# Shaping a minibinder for an ArsR family regulator

How can a small protein grip a surface where acidic side chains lie among aromatic rings and aliphatic patches? Covering nonpolar groups is favorable, but polar groups buried alongside them need partners to replace the water they lose. That is the problem a 69-residue helical minibinder faces on this target, an ArsR family transcriptional regulator from the DPANN group. Every structure and binding outcome here is computed rather than measured.

Target sequence: MKSLFLKKQGTTPRNKVLDFLITYQELDYSLKEIAKLSGAGYSTIKILIKKLVKDRWVAPTRKISKIILYKLNVNNPEVKKFIEFYWEVIENEIQGREKVPVKDDFKSSSMKGLAVSAREV

Starting binder: NRALRYLRLGAKQLSEDDQKYIEYLIEKAAERGFSEERLQRQVLNLIINGEIKEADDAKAYYEKMIAAQ

Predicted structure:
Amino acid sequence: MKSLFLKKQGTTPRNKVLDFLITYQELDYSLKEIAKLSGAGYSTIKILIKKLVKDRWVAPTRKISKIILYKLNVNNPEVKKFIEFYWEVIENEIQGREKVPVKDDFKSSSMKGLAVSAREV
Amino acid sequence: NRALRYLRLGAKQLSEDDQKYIEYLIEKAAERGFSEERLQRQVLNLIINGEIKEADDAKAYYEKMIAAQ
């Protein structure tokens, strides 16, 4: 599985986590889930999520038994701007791949889904 | 609409029937209260990442989403 965002911006743990959280904005996840699904190491995720919470990029949402769930803090203006950038990166890459000579007329108007499960693709 | 346009561009490798079914599922999810635009973007990533390769993959994700609701 290869995210377009990761291809363009790098496969750093931070980028892996953010790519995952943006793709799956609808749900909250435990630290173990985030590590598994993003492909970053659990010890790395513990440190990173703590930092992202401190920076208000990520928020704890609920506690199920003794496990805390986390979600992207889409109310943070920095996060909002990052999400906009995220999709611009993806969309520009798609548009670049679709440029073929026969479609010249389309240029005048305008011009990777994340790893969602632990399954290997 | 921008998200839909890019979904369609990213989905060109799928059959036309699969594309139509995927768009139908997004509409059904939207009727349940999910953001249509956000779903279009999510599905686009899933197709690009190879997690959705055909209509059955998309149906599985739809069912997981509804069950989590």
């Amino acid at each position: 599985m290869k995210s377009l965002f990761l291809k363009k911006q790098g496969t750093t743990p931070r980028n892996k986590v953010l790519d995952f959280l943006i793709t799956y904005q609808e749900l909250d996840y435990s630290l173990k889930e985030i590590a598994k699904l993003s492909g970053a190491g659990y010890s790395t995720i513990k440190i990173l999520i703590k930092k992202l919470v401190k920076d208000r990029w990520v928020a704890p949402t609920r506690k199920i038994s003794k496990i805390i769930l986390y979600k992207l803090n889409v109310n943070n203006p920095e996060v909002k701007k990052f999400i906009e950038f995220y999709w611009e990166v993806i969309e520009n890459e798609i548009q670049g791949r679709e440029k073929v000579p026969v479609k010249d007329d389309f240029k005048s108007s305008s011009m990777k889904g994340l790893a969602v499960s632990a399954r290997e693709v | 609409n921008r998200a839909l346009r890019y979904l369609r561009l990213g989905a060109k490798q799928l059959s036309e029937d699969d594309q139509k079914y995927i768009e139908y599922l997004i509409e059904k999810a939207a009727e349940r209260g999910f953001s249509e635009e956000r779903l279009q973007r999510q599905v686009l990533n899933l197709i690009i990442n190879g997690e959705i390769k055909e209509a059955d993959d998309a149906k599985a994700y739809y069912e997981k989403m509804i069950a989590a609701q």

Each mutant is made from, and compared with, the current lead, which at first is the starting binder. Mutations always refer to the binder.

## 1. L9S

Problem: Binder L9, in helix 1, rests against target I94 and E98. What happens when it becomes a small, polar serine?

Solution: The mutant ranks lower and is set aside. The pose shifts, and the serine hydrogen-bonds to target E98 but no longer covers I94. An exposed hydrogen bond is probably poor compensation for that nonpolar contact.

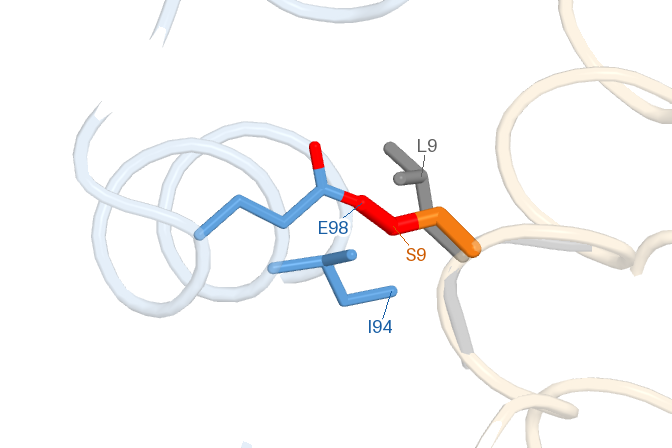
L9S near target I94 and E98, with the old binder overlaid on the new pose, the old side chain gray, the new one orange and target residues blue. Dashes in these pictures mark polar contacts in a single prediction; some don't hold up in repeat predictions, and the text doesn't count them.

## 2. I48V and N49R

Problem: In binder helix 3, I48 touches target L4 and I94, while N49 only grazes the target's N-terminus. How do valine and arginine fare in their places?

Solution: The pair is predicted to boost binding and becomes the current lead. In a shifted pose, valine keeps the same partners, while arginine forms a salt bridge with target D19 and lies against T23. Charge pairing may help, but neither mutation can be credited alone.

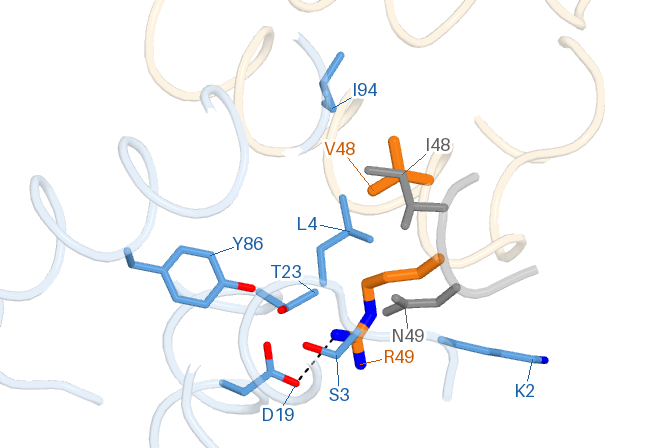
I48V and N49R among target L4, D19, T23 and I94.

## 3. R41I and Q42N

Problem: Also in helix 3, binder R41 pairs with target E84 and E91 and leans on W87, while binder Q42 hydrogen-bonds to the backbone of target T23. What do isoleucine and asparagine do here?

Solution: The predicted loss is large. The mutant cannot be placed reliably on the target, so its contacts are unknown. Isoleucine cannot form salt bridges and asparagine has less reach than glutamine, and either could matter.

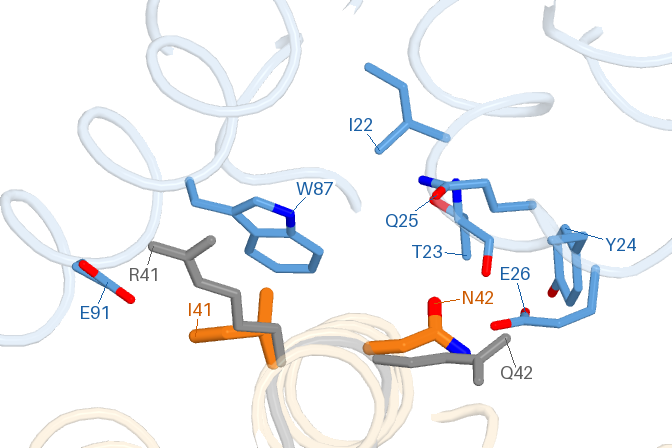
R41I and Q42N overlaid on the earlier pose, near target T23, W87 and E91.

## 4. V48W

Problem: Binder V48 sits against target L4 and I94. How does this nonpolar patch respond to tryptophan?

Solution: The mutant is expected to be a much weaker binder. Tryptophan touches the same residues, while binder Y6 switches its hydrogen bond from target Q95 to E91. A spot that accommodates valine or isoleucine may be unable to take so large a ring without disturbing its surroundings.

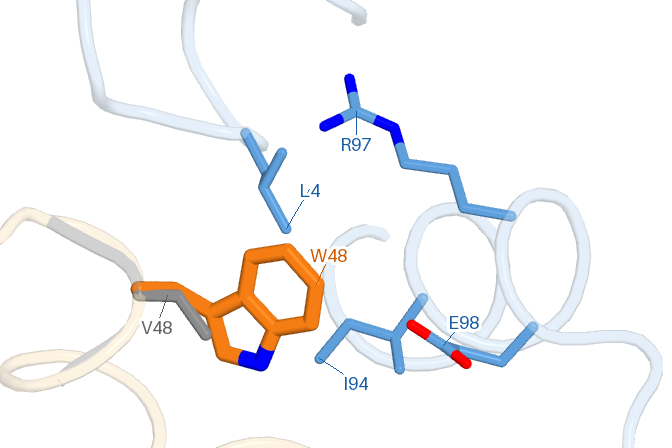
V48W near target L4 and I94, with the old binder overlaid on the new pose.

## 5. R2K and N45S

Problem: Binder R2, in helix 1, forms salt bridges with target E88 and E91. Binder N45, in helix 3, hydrogen-bonds to target T23 and Y86 and nestles against Y86 and W87. What follows from substituting lysine and serine?

Solution: Together they are predicted to diminish binding. Lysine preserves the salt bridges, whereas serine retains contact with target W87 but loses the hydrogen bonds. This points to serine being too short, though its effect is not isolated.

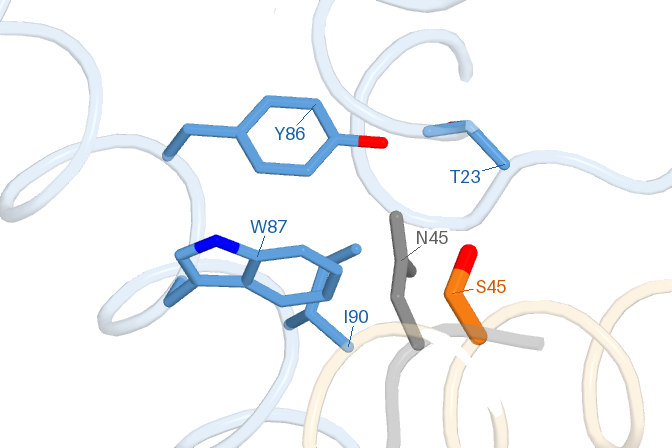
N45S beside target T23, Y86, W87 and I90.

## 6. R2K and Q42H

Problem: Binder R2 pairs with target E88 and E91, and binder Q42 bonds to the target's T23 backbone. What if they become lysine and histidine?

Solution: This mutant ranks lower. Histidine keeps the backbone hydrogen bond, but lysine now reaches only target E88. The missing bridge to E91 or the stiffer histidine ring could be responsible.

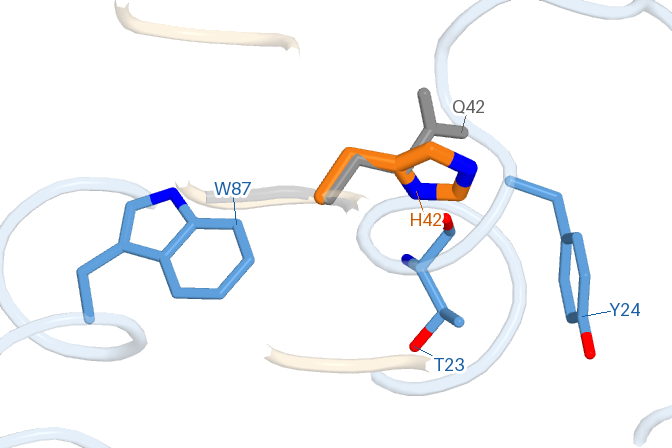
Q42H near target T23, Y24 and W87, with the old binder overlaid on the new pose.

## 7. R41Y

Problem: Binder R41 bridges to target E84 and E91 while lying against W87. What comes of exchanging its charge for a tyrosine ring?

Solution: The mutant is predicted to bind more tightly and takes over as the current lead. Tyrosine gives up the salt bridges, rests against target W87 and E91, and hydrogen-bonds to E91. Its ring probably suits the tryptophan surface better, while its hydroxyl still offers the acid a partner.

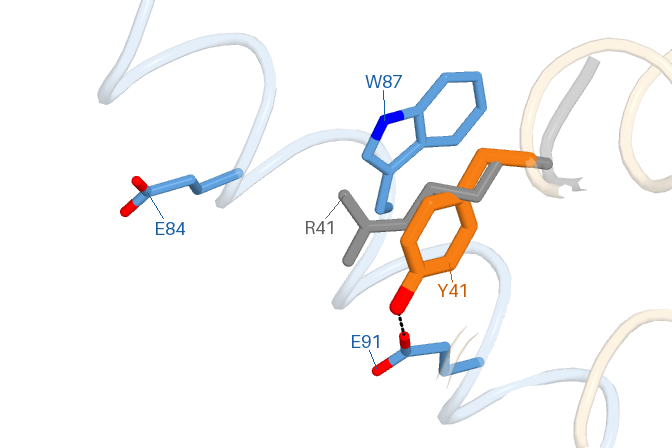
R41Y beside target E84, W87 and E91.

## 8. M65I

Problem: Binder M65, in helix 4, only brushes target E26. What difference does a branched isoleucine make?

Solution: It brings a large predicted gain and is carried into the current lead. Isoleucine settles against target E26, the pose shifts, and binder Q42 gains contact with target Q25 and E26. The less flexible side chain may help seat the binder against this target loop.

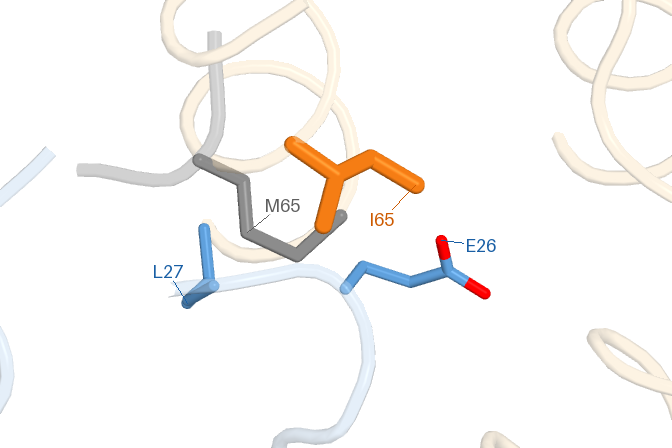
M65I beside target E26 and L27.

## 9. E51R

Problem: Binder E51, in a loop, hydrogen-bonds to target Y24. What does reversing its charge do?

Solution: The mutant ranks far lower, and no dependable bound arrangement emerges. Arginine's side chain cannot accept a hydrogen bond from a tyrosine hydroxyl as glutamate can, which is one possible cause.

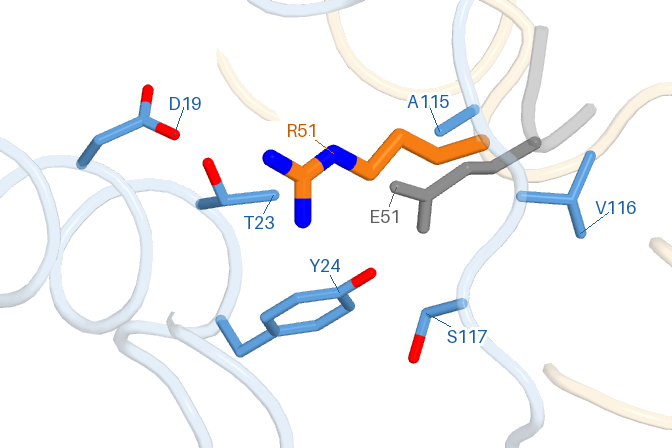
E51R overlaid on the earlier pose, near target D19, T23 and Y24.

## 10. Q13E

Problem: Binder Q13, another loop residue, has no lasting contact with the target. How does a negative charge fare here?

Solution: Predicted binding is essentially unchanged, and the current lead stays. The pose shifts and binder R49 gains contact with target K2, but the glutamate finds no stable partner, which probably explains the indifference.

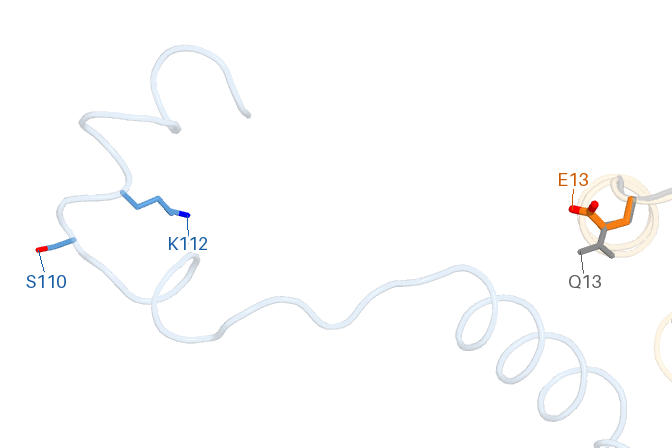
Q13E with target S110 and K112.

## 11. Y41R

Problem: Binder Y41 lies against target W87 and E91 and hydrogen-bonds to the latter. With binder I65 now present, what does restoring arginine do?

Solution: The reversion is predicted to diminish binding sharply. Salt bridges to target E84 and E91 return, but the pose shifts, binder Q42 loses its packing against target Q25 and E26, and binder L44 leaves target I90. Tyrosine seems to support a wider fit worth more than those charge pairs.

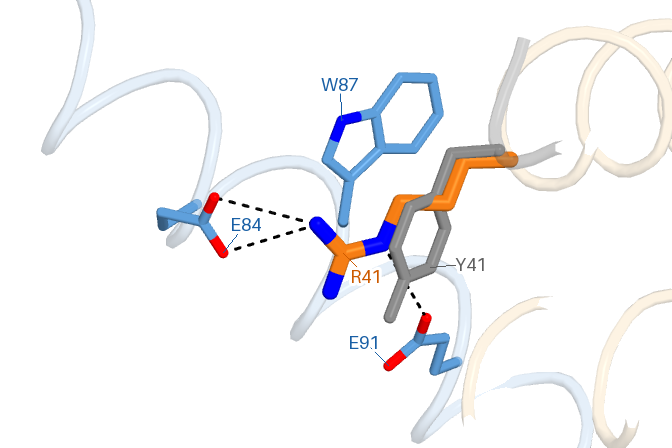
Y41R beside target E84, W87 and E91.

## 12. K53Y

Problem: Binder K53 sits in a loop without a regular partner on the target. What happens with tyrosine there?

Solution: The result is a large predicted loss. Tyrosine finds no partner either, yet the pose shifts, binder Y6 leaves target Q95, and binder Y41 loses its hydrogen bond to target E91. The contacts do not explain how the mutation causes this.

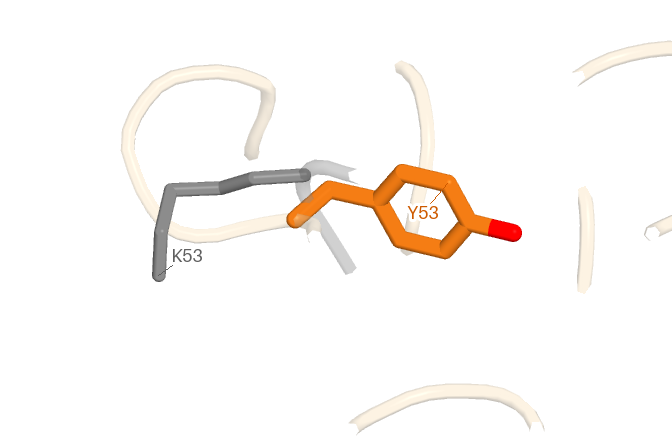
K53Y, with the old binder overlaid on the new pose and no target residue close enough to draw.

## 13. L44F

Problem: Binder L44, in helix 3, meets target I90 and I94. How does a larger, aromatic phenylalanine compare?

Solution: The mutant is predicted to bind far more weakly. The ring contacts target W87 instead of the isoleucines, and the pose shifts. Helix 1 makes new contacts, but binder R2 loses target E91 and binder Y6 loses target Q95. Phenylalanine probably fits poorly in the space leucine occupies.

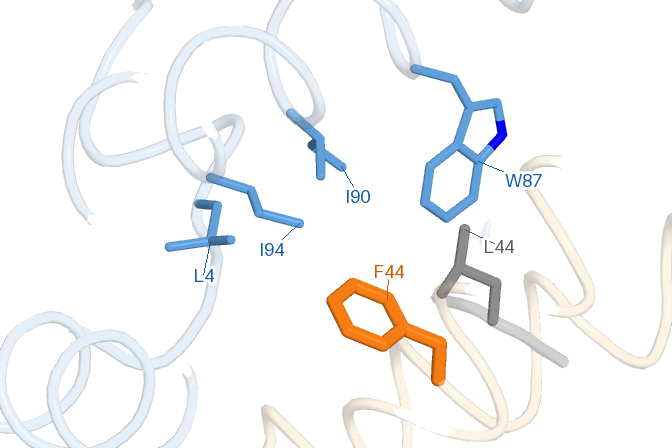
L44F among target L4, W87, I90 and I94.

## 14. K64W

Problem: Binder K64, in helix 4, lies along target L27. What does tryptophan change?

Solution: This mutant is expected to be a weaker binder. Tryptophan reaches target Y24 as well as L27, but in the shifted pose binder Q42 trades target Q25 and E26 for a backbone hydrogen bond to target I22. That exchange may cost more than the added surface provides.

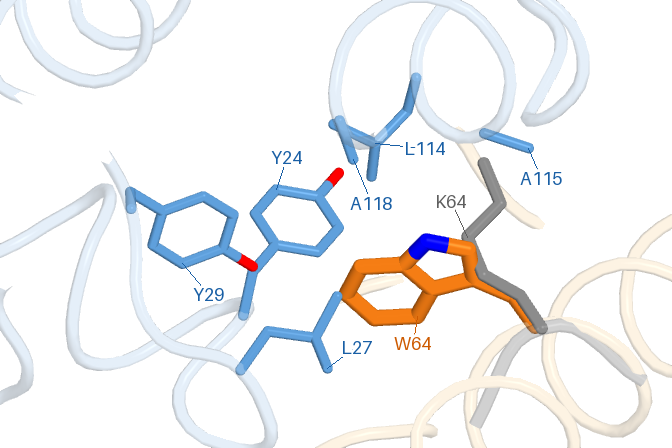
K64W near target Y24 and L27, with the old binder overlaid on the new pose.

## 15. Q13H and R49N

Problem: Binder Q13 has no consistent target partner, while binder R49 pairs with target D19, hydrogen-bonds to S3 and touches T23. What results from histidine at 13 and a return to asparagine at 49?

Solution: The mutant ranks about level with the current lead, which is retained. Histidine stays unengaged, while asparagine contacts target S3 and bonds to the L4 backbone. The shifted pose adds contacts with target T23, Y24 and E26, and these changes may offset the lost salt bridge.

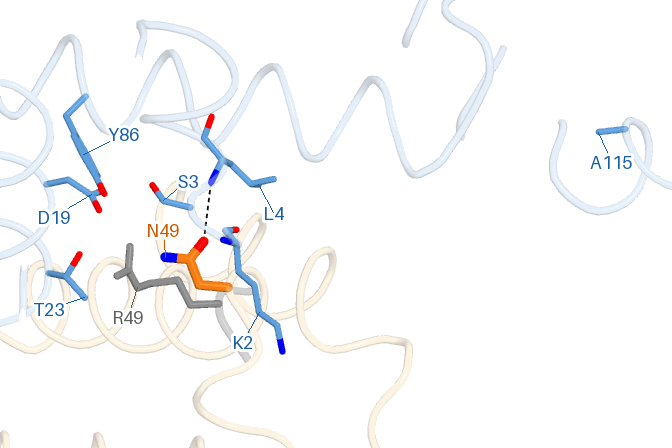
R49N among target S3, L4, D19 and T23.

## 16. R38Q

Problem: Binder R38, in helix 3, only skims target Q25 and V74. What is the effect of a neutral glutamine?

Solution: The mutant ranks lower. Glutamine hydrogen-bonds to target Q25, but the pose shifts and binder Q42 loses its hold on target E26. A new local bond again appears to come at a neighbor's expense.

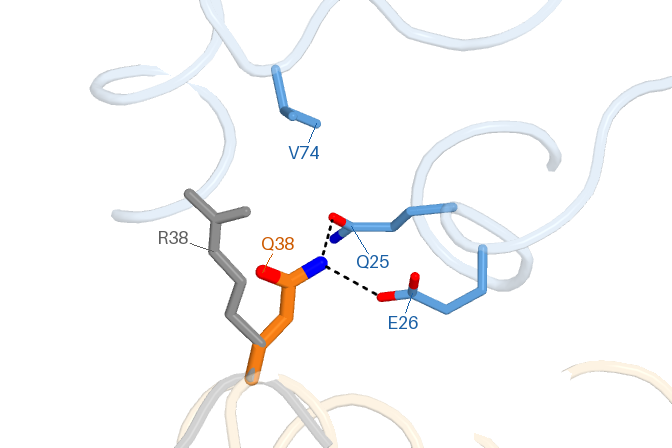
R38Q near target Q25, E26 and V74.

## What this target wants from a binder

The best design is mutant 8, carrying R41Y, I48V, N49R and M65I. It ranks far higher than the starting binder, and its interface is predicted with confidence.

Final binder: NRALRYLRLGAKQLSEDDQKYIEYLIEKAAERGFSEERLQYQVLNLIVRGEIKEADDAKAYYEKIIAAQ

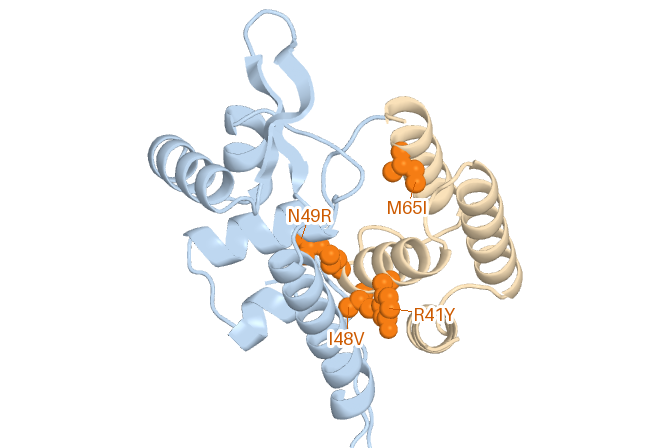
The whole final complex, with the target pale blue, the binder pale orange and side chains that differ from the start as orange spheres.

The predictions favor an interface centered on binder helix 3. Position 41 does best with tyrosine, which offers a ring to target W87 and a hydroxyl to E91. Modest aliphatic side chains, leucine at 44 and valine at 48, cover target L4, I90 and I94. Amides supply the polar fit, with binder Q42 bonding to target E26 and binder N45 to target T23 and Y86, although neither was mutated alone. Arginine at 49 pairs with target D19, but asparagine appears workable too.

Around this center, the predictions favor isoleucine at 65 against target E26, leucine at 9 against target I94, glutamate at 51 for target Y24, and keeping arginine at 38. Binder R2 and Y6 engage the target helix bearing E88, E91 and Q95, while position 13 seems tolerant.

They disfavor bulky aromatics at 44, 48, 53 and 64, serine at 9 and charge reversal at 51. A new contact is best judged by what happens across the whole interface, since several lower-ranking mutants gain one locally while loosening others nearby.